Engineer: The target is a DUF2524 domain-containing protein from an unclassified Bacillus: MATRQSIEDYIHRCQEAIEFAQDQYNHTARQEHYNAEGYTQALQTLEDAYNEMAVLAMSANSQQRERLNRMRLQLQQVQNDLILQRY

The starting design is this nanobody: QVQLQESGGGLVQAGGSLRLSCAASGNTSNIRAMGWYRQAPGKERELVAGIYRRGYLVYADSVKGRFTISRDNAKNTVYLQMNSLKPEDTAVYYCAVRSRLSPNSRDVITYWGQGTQVTVSS

Folding the sequences together gives this model.
Amino acid sequence: MATRQSIEDYIHRCQEAIEFAQDQYNHTARQEHYNAEGYTQALQTLEDAYNEMAVLAMSANSQQRERLNRMRLQLQQVQNDLILQRY
Amino acid sequence: QVQLQESGGGLVQAGGSLRLSCAASGNTSNIRAMGWYRQAPGKERELVAGIYRRGYLVYADSVKGRFTISRDNAKNTVYLQMNSLKPEDTAVYYCAVRSRLSPNSRDVITYWGQGTQVTVSS
């Protein structure tokens, strides 16, 4: 069972990883300077966060699983936005 | 409106160190992230390091282990400690601050510093 503290640490990490990825998306969408390093790192960060969420959900209680599921959906949306913007 | 004051650039020998600082002033309550980008002649501006409001850190692969970003929240100041400098680190370094337009806005704007030259001689 995941502890409340480990879930909170994970949530903070994932929230700001998603925010970082959103920032990279917004740079390109607003025609600011293209940043290939930021784009690549954003995709890697999102994939790492997605994998960590899957592991943590195996031990999460029902409230924690609900929070993790909402974050997974947000993460997937940002991944799709990044991928579709490039192509 | 956010104003940025950068300092700390200069000339240094390879293997040396520099510390950049960037102080943000003005409407700083909506700042989401602070960090550094760099641009060498003929290249695109690239991310170097960033720090988000709750402490999430980002580093470019090329600087991991050599550069450290940190922040003084009381002064709204971000620092970049650059160690083990290489000639490839030569660039104009720009402070970047990302801020929401208002507390509830999803729109984020980036404020840029004027840039500070870092030159690493061999």
């Amino acid at each position: 069972m995941a502890t409340r503290q480990s879930i909170e640490d994970y949530i903070h990490r994932c929230q700001e990883a998603i925010e970082f990825a959103q920032d990279q998306y917004n740079h390109t969408a607003r025609q600011e300077h293209y940043n290939a390093e930021g784009y690549t790192q954003a995709l890697q960060t999102l994939e790492d966060a997605y994998n960590e969420m899957a592991v943590l959900a195996m031990s999460a209680n029902s409230q924690q699983r609900e929070r993790l599921n909402r974050m997974r959906l947000q993460l997937q949306q940002v991944q799709n936005d990044l991928i579709l913007q490039r192509y | 409106q956010v104003q940025l004051q950068e300092s700390g650039g200069g000339l240094v020998q390879a293997g040396g160190s520099l510390r950049l600082s960037c102080a943000a002033s003005g409407n700083t309550s909506n700042i989401r992230a602070m960090g550094w980008y760099r641009q060498a002649p003929g290249k695109e501006r690239e991310l170097v390091a960033g720090i988000y409001r709750r402490g999430y850190l980002v580093y470019a692969d090329s600087v991991k282990g050599r550069f450290t970003i940190s922040r003084d929240n009381a002064k709204n100041t971000v620092y970049l400690q650059m160690n083990s400098l290489k000639p490839e680190d030569t660039a104009v370094y720009y402070c970047a601050v990302r801020s929401r337009l208002s507390p509830n806005s999803r729109d984020v704007i980036t404020y840029w510093g004027q840039g500070t030259q870092v030159t690493v001689s061999s």

How does it sit?

Analyst: It has no reliably placed position on the target. All structures and outcomes here are model predictions, untested by experiment. Numbering runs sequentially along each chain, without an antibody scheme, and every change is in the binder.

Engineer: Is binding lower or higher after Gly55 to Pro and Tyr59 to Trp in CDR2, with Thr110 to Gly in CDR3?

Analyst: Lower, as predicted. Proline stiffens a loop and glycine loosens one, but neither design docks reliably, so contacts offer no explanation.

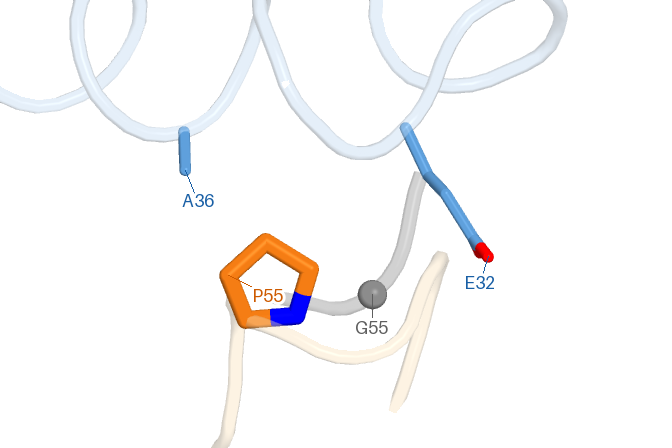
Gly55 to Pro near target Glu32 and Ala36, with the old binder overlaid on the new pose (old side chain gray, new orange, target residues blue). Here and below, any dashes link polar atoms that lie close in one sampled model; the discussion ignores those that don't recur across predictions.

Engineer: Does binding rise after Val58 to Leu in CDR2?

Analyst: No, it is predicted to fall. The longer hydrophobic side chain leaves the placement unresolved.

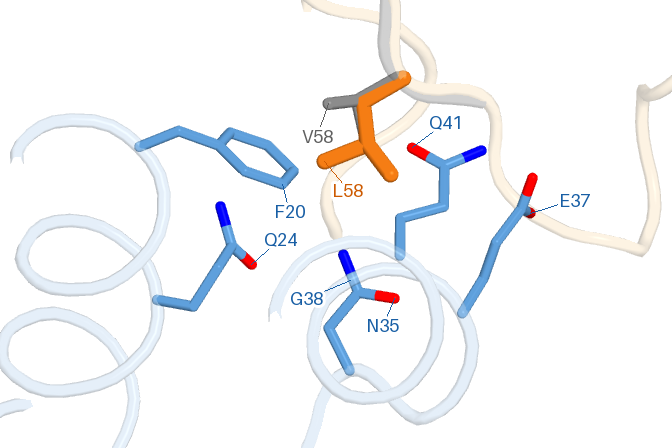
Val58 to Leu near target Phe20, Glu37 and Gln41, with the old binder overlaid on the new pose.

Engineer: Does it get worse or better with Arg98 to Asp in CDR3?

Analyst: Worse, the model suggests. The charge reverses, but there are no dependable contacts to interpret.

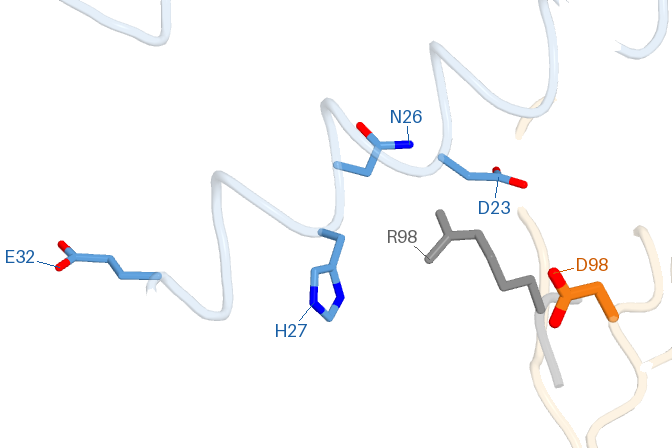
Arg98 to Asp near target Asp23 and His27.

Engineer: Would Tyr56 to Phe in CDR2, Val58 to Glu and Thr110 to Asp strengthen the grip?

Analyst: No, the predicted grip weakens. A hydroxyl goes and two acids arrive, with the docking still uncertain.

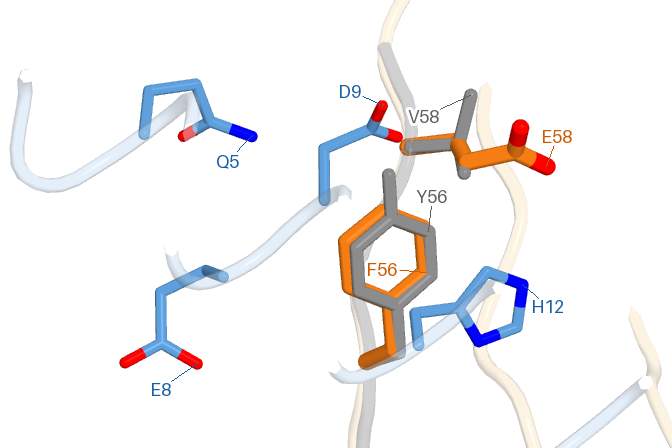
Tyr56 to Phe and Val58 to Glu near target Glu8, Asp9 and His12, with the old binder overlaid on the new pose.

Engineer: Is my colleague right that Tyr56 to Asn binds more poorly?

Analyst: Yes, according to the prediction. A small polar amide in place of the ring brings no settled interface.

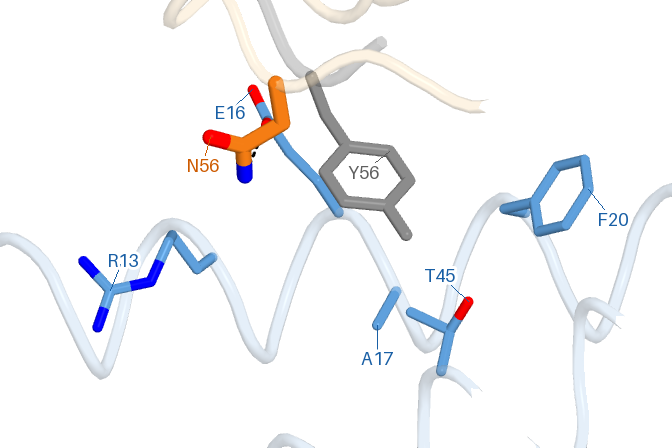
Tyr56 to Asn near target Glu16, Ala17 and Phe20.

Engineer: Is the variant with Arg32 to Lys in CDR1, Val58 to Ile and Thr110 to Ile a poorer binder?

Analyst: Yes, it is modelled as poorer, again without a trustworthy pose to say why. The starting design remains the incumbent.

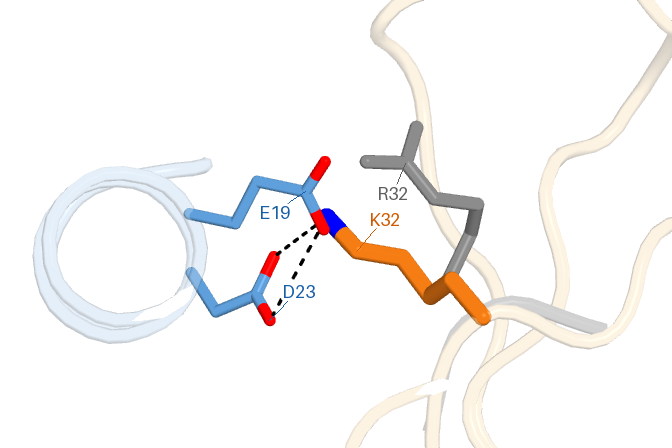
Arg32 to Lys near target Glu19 and Asp23.

Engineer: Is binding lower or higher after Tyr56 to Leu?

Analyst: Far higher, as computed, and this becomes the incumbent. The binder now settles against a target helix, where Leu56 rests on Glu16 and makes a backbone hydrogen bond to it. Since Asn did not help, a medium-sized aliphatic side chain probably fits here better than a ring or an amide.

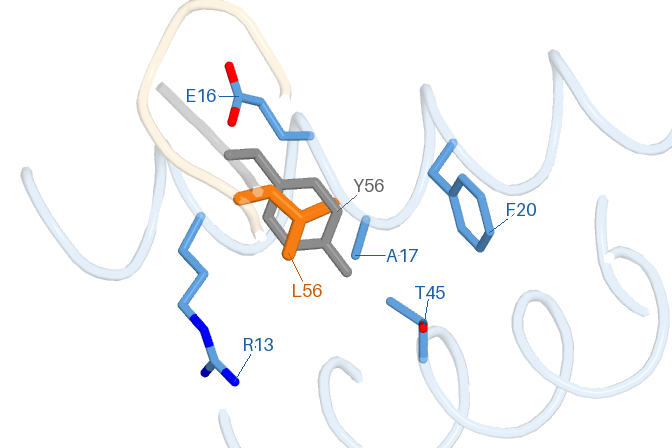
Tyr56 to Leu near target Glu16, Ala17, Phe20 and Thr45.

Engineer: Does binding rise after Tyr52 to Arg in CDR2, Tyr59 to Pro and Arg98 to Ser?

Analyst: No, predicted binding falls sharply, and the incumbent stays. Tyr52 lies across target Glu16, Glu19, Phe20 and Asp23, hydrogen bonding to the last. Arg98 forms a salt bridge with that aspartate, while Tyr59 only grazes target Gln41. The variant has no defined placement, and any of the three changes could contribute.

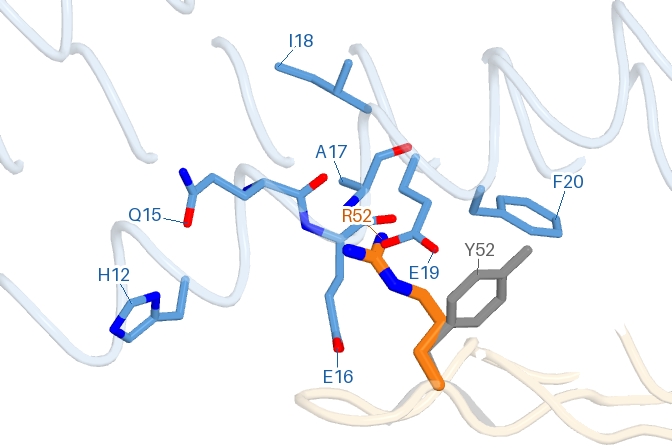
Tyr52 to Arg near target Glu16, Glu19 and Phe20, with the variant overlaid on the earlier pose.

Engineer: Worse or better with Val58 to Ile, Arg98 to Trp and Thr110 to Glu?

Analyst: Better, the model suggests, and all three carry forward. Ile58 keeps valine's contact with target Phe20 and adds Gln41. Trp98 still lies against target Asp23, without the salt bridge. Where Thr110 brushes target His27 and Glu32, Glu110 hydrogen bonds to His27 and pairs with target Arg30. In the binder's framework, Tyr37 gains contact with target His27, and Leu47 loses a backbone hydrogen bond to target Asn35. The new charge pair may help, but its share is not isolated.

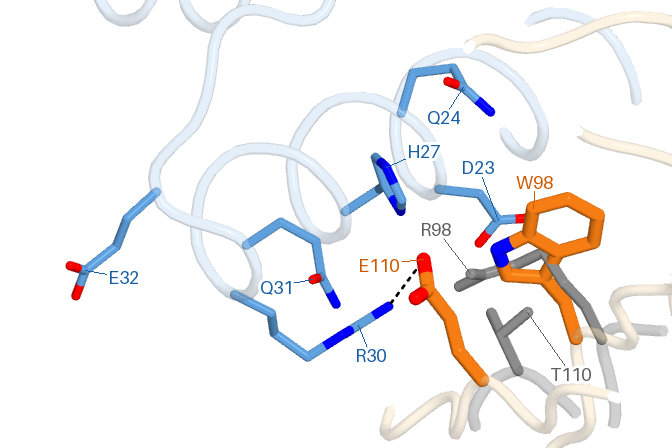
Thr110 to Glu and Arg98 to Trp near target Asp23, His27 and Arg30.

Engineer: Would Arg54 to Tyr in CDR2, with Arg106 to Asp and Val108 to Ile in CDR3, strengthen the grip?

Analyst: Yes, it is predicted to, making this the incumbent. Tyr54 retains arginine's contacts with target His12 and Glu16, trading a hydrogen bond to His12 for a backbone one to target Arg13. Position 106 makes no lasting contact either way, and 108 still only skims target Asp23 and Arg30. The binder's Ile58 also reaches target Thr45. A closer CDR2 fit is plausible, though the credit belongs to the set.

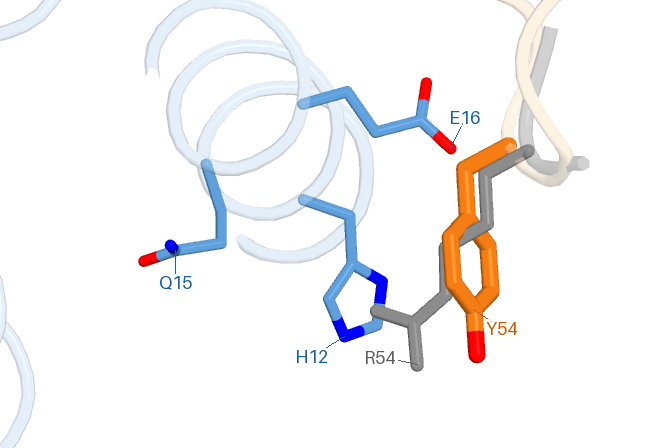
Arg54 to Tyr near target His12, Gln15 and Glu16.

Engineer: Is it true that Arg32 to Ile, Trp98 to Asn and Glu110 to Thr bind more poorly than the incumbent?

Analyst: Yes, far more poorly in the prediction, so they are dropped. Ile32 still touches target Glu19 but cannot make arginine's salt bridges to Glu19 and Asp23. Thr110 stays against target His27, losing that hydrogen bond and the Arg30 pairing. Asn98 gains a hydrogen bond to target Asp23, while the binder's Tyr52 and Gly55 each lose one. The missing charge pairs are a likely cost.

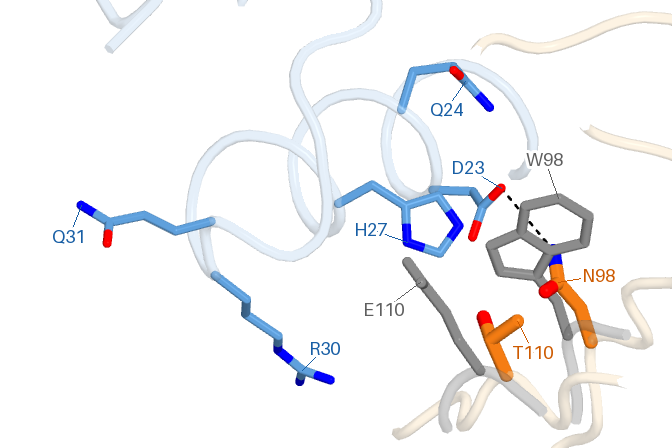
Glu110 to Thr and Trp98 to Asn near target Asp23, His27 and Arg30.

Engineer: Is the Leu56 to Arg variant a poorer binder?

Analyst: Yes, a poorer one as modelled, and leucine stays. The binder shifts to a different pose. Instead of resting on target Glu16 and Thr45, Arg56 meets target Asp48 and Ala49 and forms a salt bridge with Glu52. It also hydrogen bonds to the backbone of target Arg13, bringing two positive charges close. A long, charged side chain apparently fits leucine's spot badly.

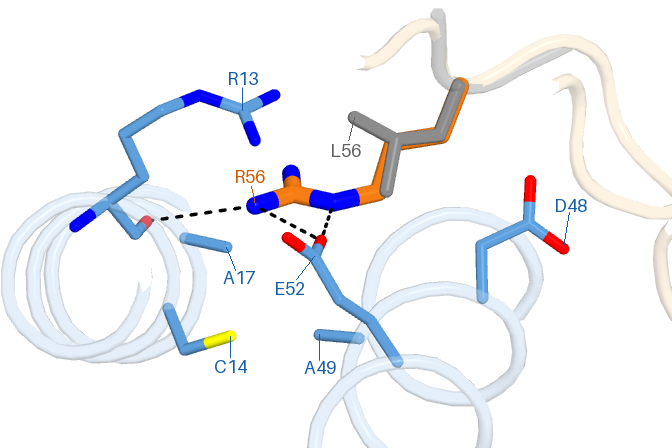
Leu56 to Arg near target Arg13, Asp48 and Glu52, with the old binder overlaid on the new pose.

Engineer: Is binding lower or higher after Trp98 to Lys?

Analyst: Predicted lower, so tryptophan stays. Lys98 touches target Asp23 but forms no salt bridge. The binder's Arg32 loses its own bridge to Asp23, and both it and Tyr52 lose close contact with target Glu19, despite new contacts from Leu47 and Leu56. The broad ring may help hold these neighbours in place.

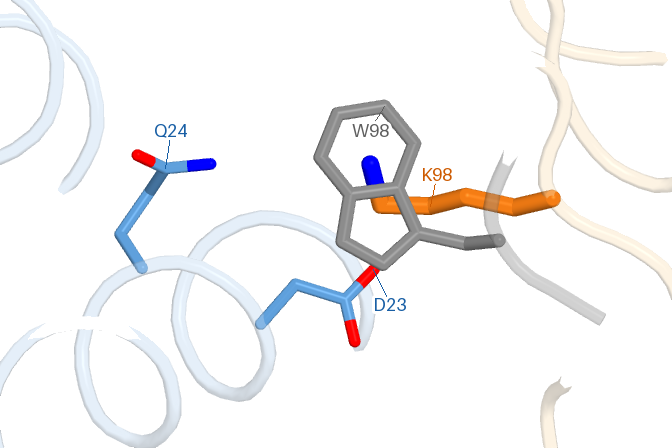
Trp98 to Lys near target Asp23 and Gln24.

Engineer: Does binding rise after Tyr52 to Phe?

Analyst: No, the model has it falling steeply, and tyrosine stays. Only the hydroxyl is removed, yet the docking becomes uncertain. That suggests its hydrogen bond to target Asp23 is an anchor, and a ring over Glu16, Glu19 and Phe20 is not enough.

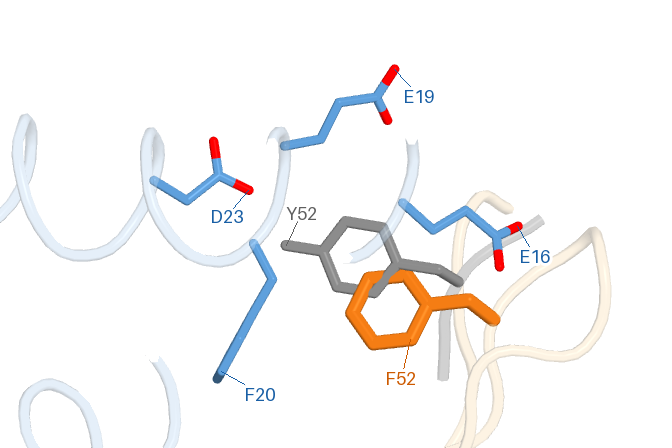
Tyr52 to Phe near target Glu16, Glu19, Phe20 and Asp23.

Engineer: Worse or better with Gly55 to Met, Ile108 to Leu and Glu110 to Asp?

Analyst: Much worse, by prediction, so none is kept. Met55 lacks glycine's backbone hydrogen bond to target Glu16. Asp110 only brushes target His27 and misses Arg30, perhaps because it is one carbon shorter. Leu108 settles against target Asp23, but Trp98 loses that contact. The binder's Tyr37 and Tyr52 lose contacts too, so the blame cannot be pinned on one change.

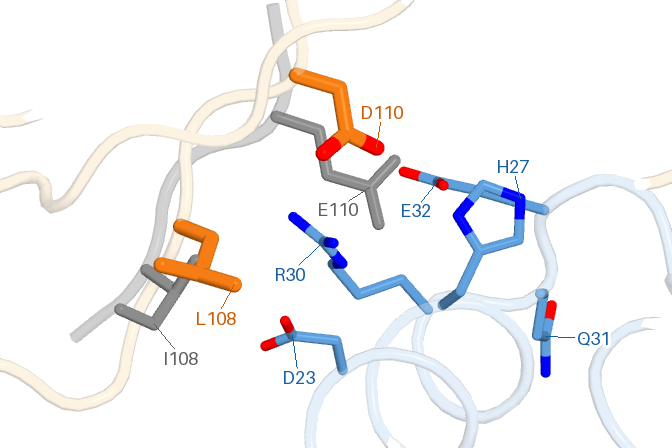
Glu110 to Asp and Ile108 to Leu near target Asp23, His27 and Arg30.

Engineer: Would Arg53 to Lys, Tyr54 to Trp and Leu56 to Pro, all in CDR2, strengthen the grip?

Analyst: No, the predicted grip weakens greatly, and no reliable pose remains. All three original residues make backbone hydrogen bonds to target Glu16. Proline has no backbone NH and could distort this loop, though the other changes may also matter.

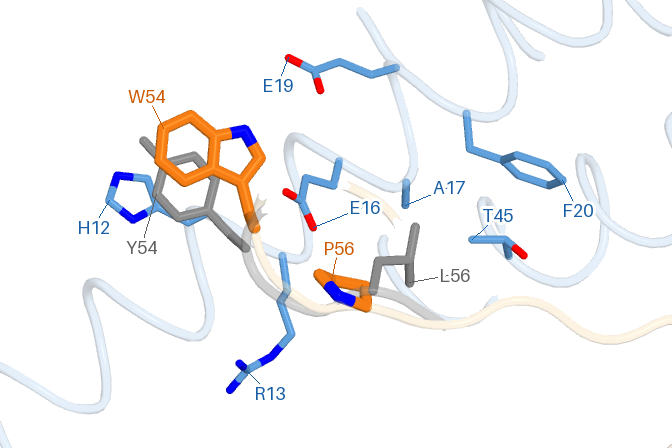
Tyr54 to Trp and Leu56 to Pro near target His12, Arg13 and Glu16, with the variant overlaid on the earlier pose.

Engineer: Which design is best overall?

Analyst: The incumbent, which carries Tyr54, Leu56, Ile58, Trp98, Asp106, Ile108 and Glu110. It has a confidently modelled interface and is predicted to bind far better than the start: QVQLQESGGGLVQAGGSLRLSCAASGNTSNIRAMGWYRQAPGKERELVAGIYRYGLLIYADSVKGRFTISRDNAKNTVYLQMNSLKPEDTAVYYCAVWSRLSPNSDDIIEYWGQGTQVTVSS

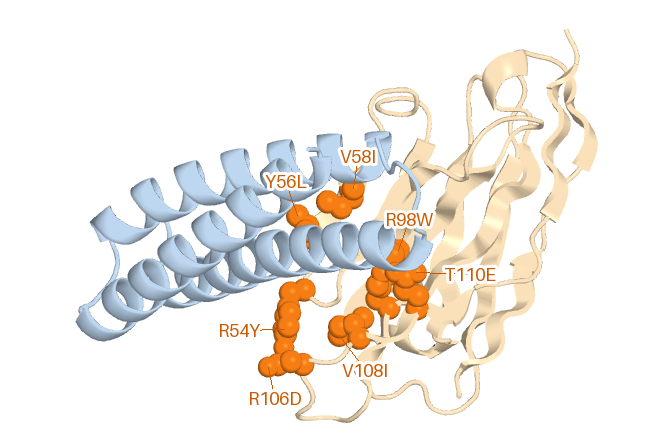
The final complex, with the target pale blue, the binder pale orange and side chains that differ from the start as orange spheres.

Engineer: What does this target want from a binder?

Analyst: The predictions favor a binder lying along the target helix from His12 to Arg30. Binder residues 53 to 56 hold target Glu16 through backbone hydrogen bonds, with Tyr at 54, Gly at 55 and aliphatic Leu at 56. Ile58 and framework Leu47 cover target Phe20 and Gln41. Around target Glu19 and Asp23, the favored binder residues are Tyr52 with its hydroxyl, positively charged Arg32 and bulky Trp98. Glu110 supplies an acid long enough to reach target His27 and Arg30.

The single changes argue against Phe at 52, Asn or Arg at 56 and Lys at 98. Less certainly, the combined changes warn against proline in CDR2, bulk at 55 and giving up the salt bridges at 32 and 110.